# Side-chain replacements in a minibinder for a DUF2958 protein

The target is a DUF2958 domain-containing protein from Bacteroidales.

Target sequence: MKLLTKEIVNRLKNYPLYSQDGKKKEAVAVAKFFLPLGTWMWFVMEANLDENIAYGITVNGDGECEYGYFSLIALQELRATRFRLPVERDIAFKPTKLADLDNEFVQKFLTRMYEEA

Starting binder sequence: MSKEEKELIVRIAQLSGAPRGGAGEAQRKKRLEARKEVSKIVAEALEKAESWDEVLAFAKEQAEKTKNPDMKRVYESKFKTIKQFKKMVEAQ

Here is the predicted structure of the unmutated complex.
Amino acid sequence: MKLLTKEIVNRLKNYPLYSQDGKKKEAVAVAKFFLPLGTWMWFVMEANLDENIAYGITVNGDGECEYGYFSLIALQELRATRFRLPVERDIAFKPTKLADLDNEFVQKFLTRMYEEA
Amino acid sequence: MSKEEKELIVRIAQLSGAPRGGAGEAQRKKRLEARKEVSKIVAEALEKAESWDEVLAFAKEQAEKTKNPDMKRVYESKFKTIKQFKKMVEAQ
């Protein structure tokens, strides 16, 4: 499955690296990628497409979240397990504020990051 | 390690790199540069590695030895990511 459609590429041109610094939960996730096994997900917020780098929220195999950089080529080329499972694109996902993401792991993470003392 | 296994580890090592959010542009640039440097070092170590455990031991050792806090975080993130994928692959 192609992760970087023309539409997603065009949207990410408006979100270069660092463009959403300081927005906290008002920042926008532009795309959602995931493995069809477990809880691994990547919410893309910003990118430098020429350098093949994205910035956003990663949800790992234990449901732990972090802000981080990740390679878009690595996501596109990943073939996980002996079944060679690819990363998939959530075709129903629309650009969404972080505060509005329908993901319990992410919402708990954002609460800890910004709302707990 | 097979060529396919090395390719898998190379890719999963690029799926995370743990800068803390909220640091502003200058700090995020430093963290991106640290990620680039660590990625190069890990890729070189992977060329020599004969097992998943060798790569994990290298990343853990570098995380403990490295004094640069941005590089340290990247080694820790790669270690955790590789370890989680190893568990997922072995569970299949």

All structures and outcomes here are computed predictions, untested by experiment.

## Helix 1 beside target Ser71

The first candidate changes binder glutamine 14 to isoleucine. In the parent, the best design so far, Gln14 shares a backbone hydrogen bond with target Ser71. Carrying isoleucine, the binder is predicted to bind much like the parent, which is retained. Ile14 rests against target Ala74, but backbone bonds to target Ser71, Tyr69 and Trp42 disappear, so gains and losses may cancel.

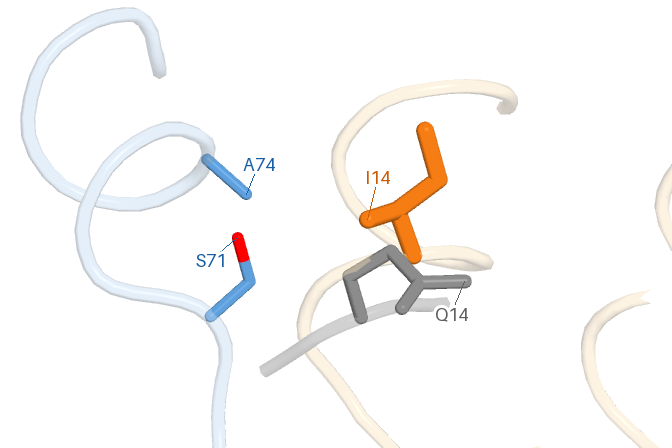
Glutamine 14 to isoleucine, with the old side chain gray, the new one orange, and target Ser71 and Ala74 blue. Each close-up shows one of several predicted models, with close polar atoms joined by dashes; the text counts only contacts that most of the models share.

## Helix 2 and the target's tyrosines

The next replacement is binder arginine 28 to asparagine. Arg28 forms salt bridges with target Asp21 and Glu46, lies against target Tyr18 and Tyr55, and hydrogen-bonds to target Tyr69. The predicted verdict is a loss. Of these partners Asn28 keeps only Tyr18, probably because a short, neutral side chain can neither span the site nor pair with its acids.

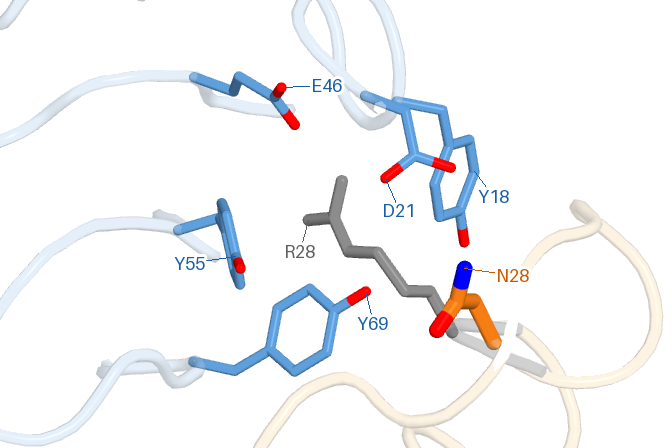
Arginine 28 to asparagine, with target Tyr18, Asp21, Glu46, Tyr55 and Tyr69.

Changing binder lysine 29 to leucine alters a residue that leans on target Tyr18. The modeled complex suggests that this loosens binding. Leu29 only grazes the ring, which lysine's flexible chain may reach more easily.

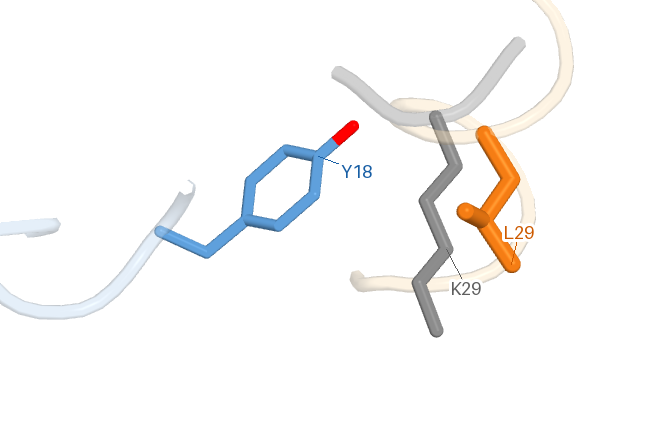
Lysine 29 to leucine, beside target Tyr18.

Binder arginine 28 to valine returns to the residue that links target Asp21 and Glu46 with the surrounding tyrosines. With valine, the binder is predicted to bind far worse than the parent. Val28 touches only target Tyr18. Losing the charged network again seems responsible, although the contacts do not explain why valine fares worse than asparagine.

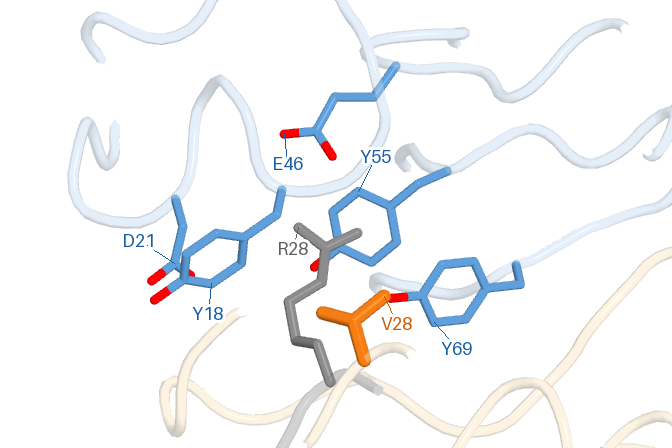
Arginine 28 to valine, with target Tyr18, Asp21, Glu46, Tyr55 and Tyr69.

One helical turn along, binder leucine 32 to lysine replaces a side chain resting on target Tyr69. The computed verdict is a loss. Lys32 leaves the ring and forms a salt bridge with target Glu51, while binder Glu25 loses its hold on target Tyr18 and Asp21. Nonpolar packing appears to be worth more here than a new charge pair.

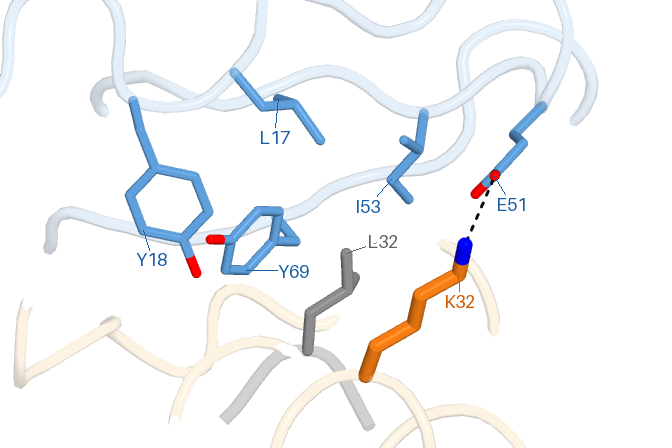
Leucine 32 to lysine, with target Tyr18, Glu51, Ile53 and Tyr69.

Binder lysine 29 to tyrosine revisits the contact with target Tyr18. The model suggests essentially unchanged binding, and the parent stays. Tyr29 scarcely reaches the ring, just as leucine did, so that weakened contact cannot alone explain leucine's penalty. A polar group, which lysine and tyrosine both carry, may be what suits this position.

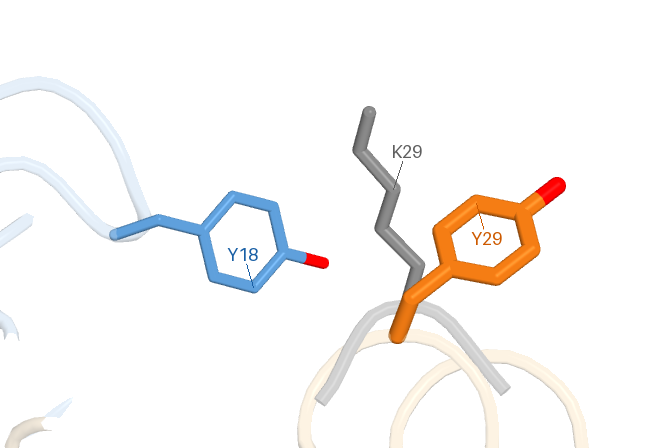
Lysine 29 to tyrosine, beside target Tyr18.

Another candidate changes binder arginine 35 to isoleucine, where Arg35 lies against target Tyr69. Carrying this replacement, the binder is expected to bind worse than the parent. Ile35 still meets that tyrosine, but the backbone of binder Leu15 loses its hydrogen bond to target Trp42. A short, branched, wholly nonpolar side chain may fit poorly, though the local contacts give no clear reason.

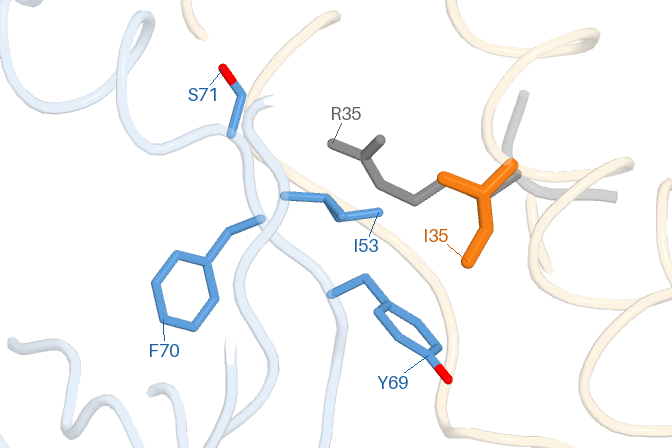
Arginine 35 to isoleucine, with target Ile53, Tyr69, Phe70 and Ser71.

## Helix 4 around target Trp40

Binder phenylalanine 85 to asparagine replaces a ring seated among target Leu35, Trp40 and Leu78. The predicted verdict is a large loss. Asn85 retains only a faint contact with the tryptophan. A small polar amide probably leaves this hydrophobic patch poorly covered.

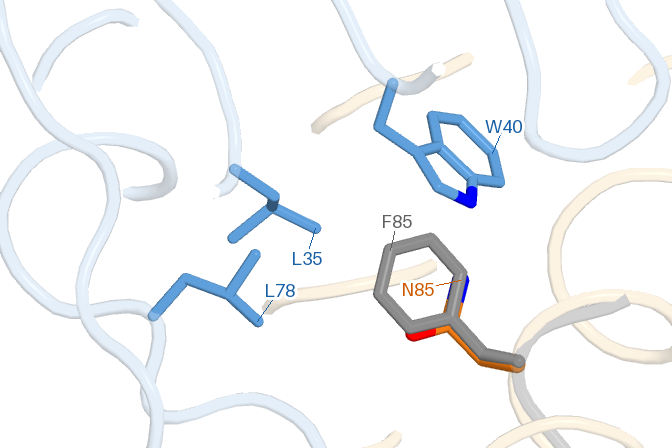
Phenylalanine 85 to asparagine, with target Leu35, Trp40 and Leu78.

Binder threonine 81 to lysine changes another residue in contact with target Trp40. The modeled complex suggests little change in binding, so threonine is kept. Lys81 maintains that contact and adds a salt bridge to target Glu66. The cost of shedding water and ordering a flexible side chain may offset the attraction.

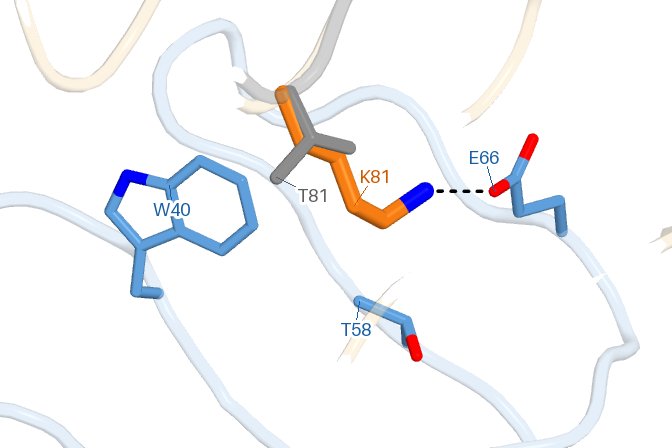
Threonine 81 to lysine, with target Trp40, Thr58 and Glu66.

## Helix 2 at the target's strand

Binder arginine 35 to tyrosine again replaces the arginine that lies against target Tyr69. With tyrosine, the binder is predicted to bind better, and this candidate becomes the parent. Tyr35 contacts target Tyr69 and Phe70 and hydrogen-bonds to the backbone of target Ser71, while binder Lys36 now meets target Ile53. The likely advantage is a broad ring tipped with a hydroxyl, which neither arginine nor isoleucine offers.

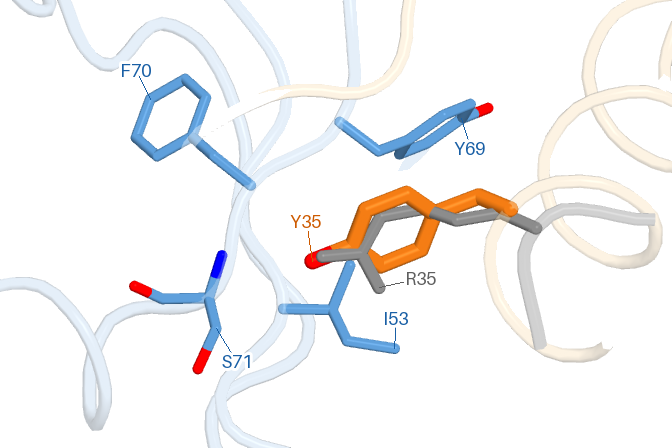
Arginine 35 to tyrosine, with target Ile53, Tyr69, Phe70 and Ser71.

## The start of helix 1

Binder glutamate 4 to tyrosine replaces a residue that just brushes target Thr81. The computed verdict is a loss. Tyr4 settles against target Thr81 and Arg84 and hydrogen-bonds to the backbone of target Arg79 and Thr81. However, binder helix 4 gives up contacts with target Leu35, Trp40 and Phe83, which may outweigh the local gains.

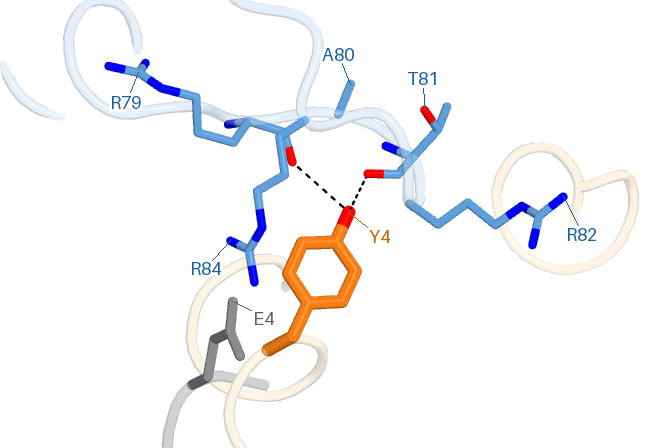
Glutamate 4 to tyrosine, with target Arg79, Thr81, Arg82 and Arg84.

## The loop between helices 1 and 2

Binder alanine 18 to tyrosine enlarges a residue that sits against target Glu66. The model suggests that binding stays about the same, and the parent is retained. The new ring only skims target Glu66, Tyr67 and Gly68, so its bulk probably adds little buried surface.

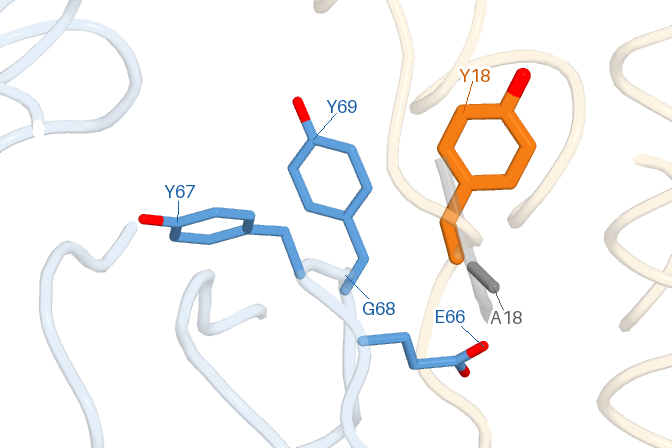
Alanine 18 to tyrosine, with target Glu66, Tyr67, Gly68 and Tyr69.

Next comes binder proline 19 to alanine, where Pro19 makes marginal contact with target Tyr67. Carrying alanine, the binder is predicted to bind better, and the replacement joins Tyr35 in the parent. Ala19 forms a backbone hydrogen bond with target Tyr67 and touches target Tyr69. Proline lacks an amide hydrogen and restricts the backbone, so its removal plausibly lets the loop pair further along the target's strand.

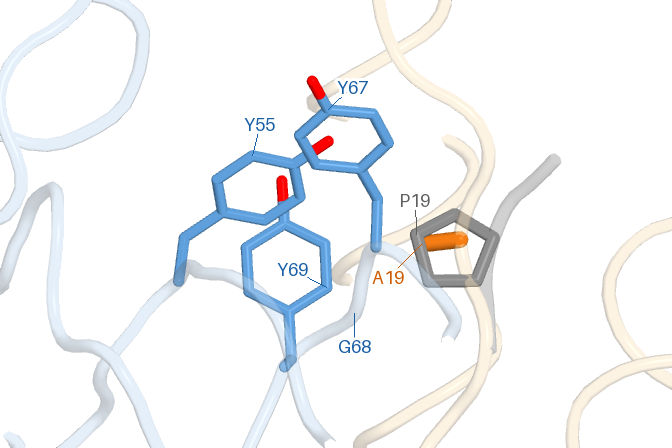
Proline 19 to alanine, with target Tyr55, Tyr67, Gly68 and Tyr69.

Binder glycine 17 to methionine adds a side chain where the loop shares a backbone hydrogen bond with target Tyr69. The predicted verdict is a large loss. Met17 keeps the bond and lies against that tyrosine, but binder Ala18 loses its packing with target Glu66, and binder Gly22 and Gly24 lose hydrogen bonds to target Asp21. The loop's shape probably depends on glycine's small size or backbone freedom.

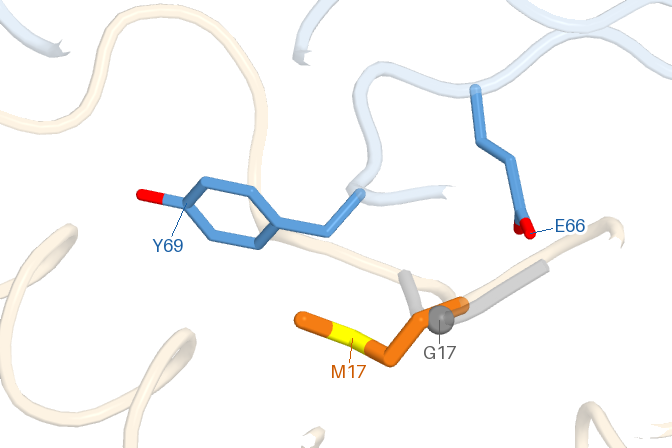
Glycine 17 to methionine, with target Glu66 and Tyr69.

## Polar positions on helices 4 and 2

Binder glutamine 84 to asparagine shortens a side chain that contacts target Asn60 and hydrogen-bonds to target Trp40, Asp62 and the Gly61 backbone. The modeled complex suggests looser binding. Asn84 keeps these neighbors but loses the hydrogen bond to the tryptophan, presumably because its amide falls short.

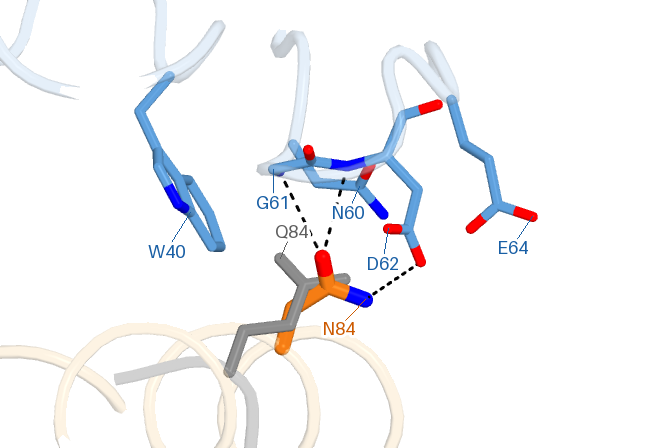
Glutamine 84 to asparagine, with target Trp40, Asn60, Gly61 and Asp62.

Binder arginine 31 to glutamate reverses the charge of a helix 2 residue that hardly meets target Tyr69. With glutamate, the binder is predicted to bind better than the parent, and the replacement is kept. Glu31 is just as peripheral, so its own contacts do not explain the gain. The effect may be indirect: among several shifts elsewhere, binder Glu4 gains a salt bridge to target Arg82.

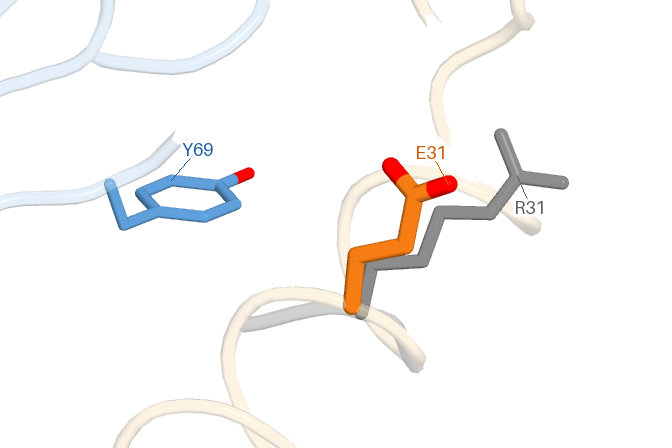
Arginine 31 to glutamate, beside target Tyr69.

## The whole interface

The best design combines arginine 35 to tyrosine, proline 19 to alanine and arginine 31 to glutamate. It is predicted to bind far better than the starting binder, and its interface is modeled with confidence.

Final binder sequence: MSKEEKELIVRIAQLSGAARGGAGEAQRKKELEAYKEVSKIVAEALEKAESWDEVLAFAKEQAEKTKNPDMKRVYESKFKTIKQFKKMVEAQ

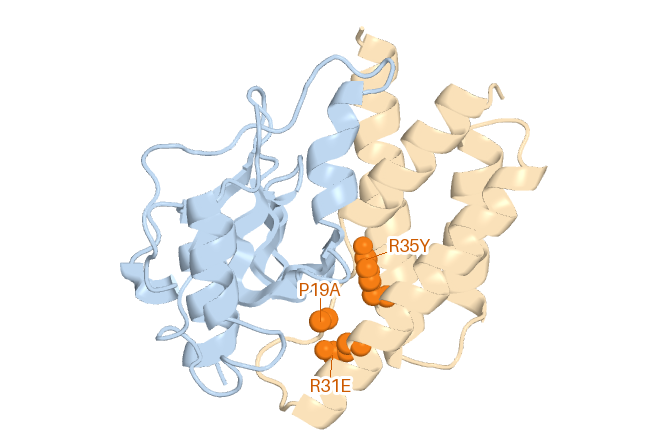
The final complex, with the target pale blue, the binder pale orange, and side chains that differ from the start as orange spheres.

The predictions favor a binder whose loop pairs, backbone to backbone, with the target strand from Tyr67 to Ser71. This calls for glycine at binder position 17 and a residue with a free amide hydrogen, such as alanine, at 19.

On binder helix 2, they favor a long, positive Arg28 reaching target Asp21 and Glu46, a nonpolar Leu32 against target Tyr69, and an aromatic, hydrogen-bonding Tyr35. Lysine or tyrosine serves at binder position 29, and glutamate is preferred to arginine at 31 for unclear reasons. On binder helix 4, they favor a large hydrophobic Phe85 and the full reach of Gln84 around target Trp40.

The changes to avoid most are short, neutral residues at binder position 28, a small polar residue at 85, and bulk at 17. Added salt bridges or rings bring no dependable predicted benefit, particularly when existing contacts are given up for them.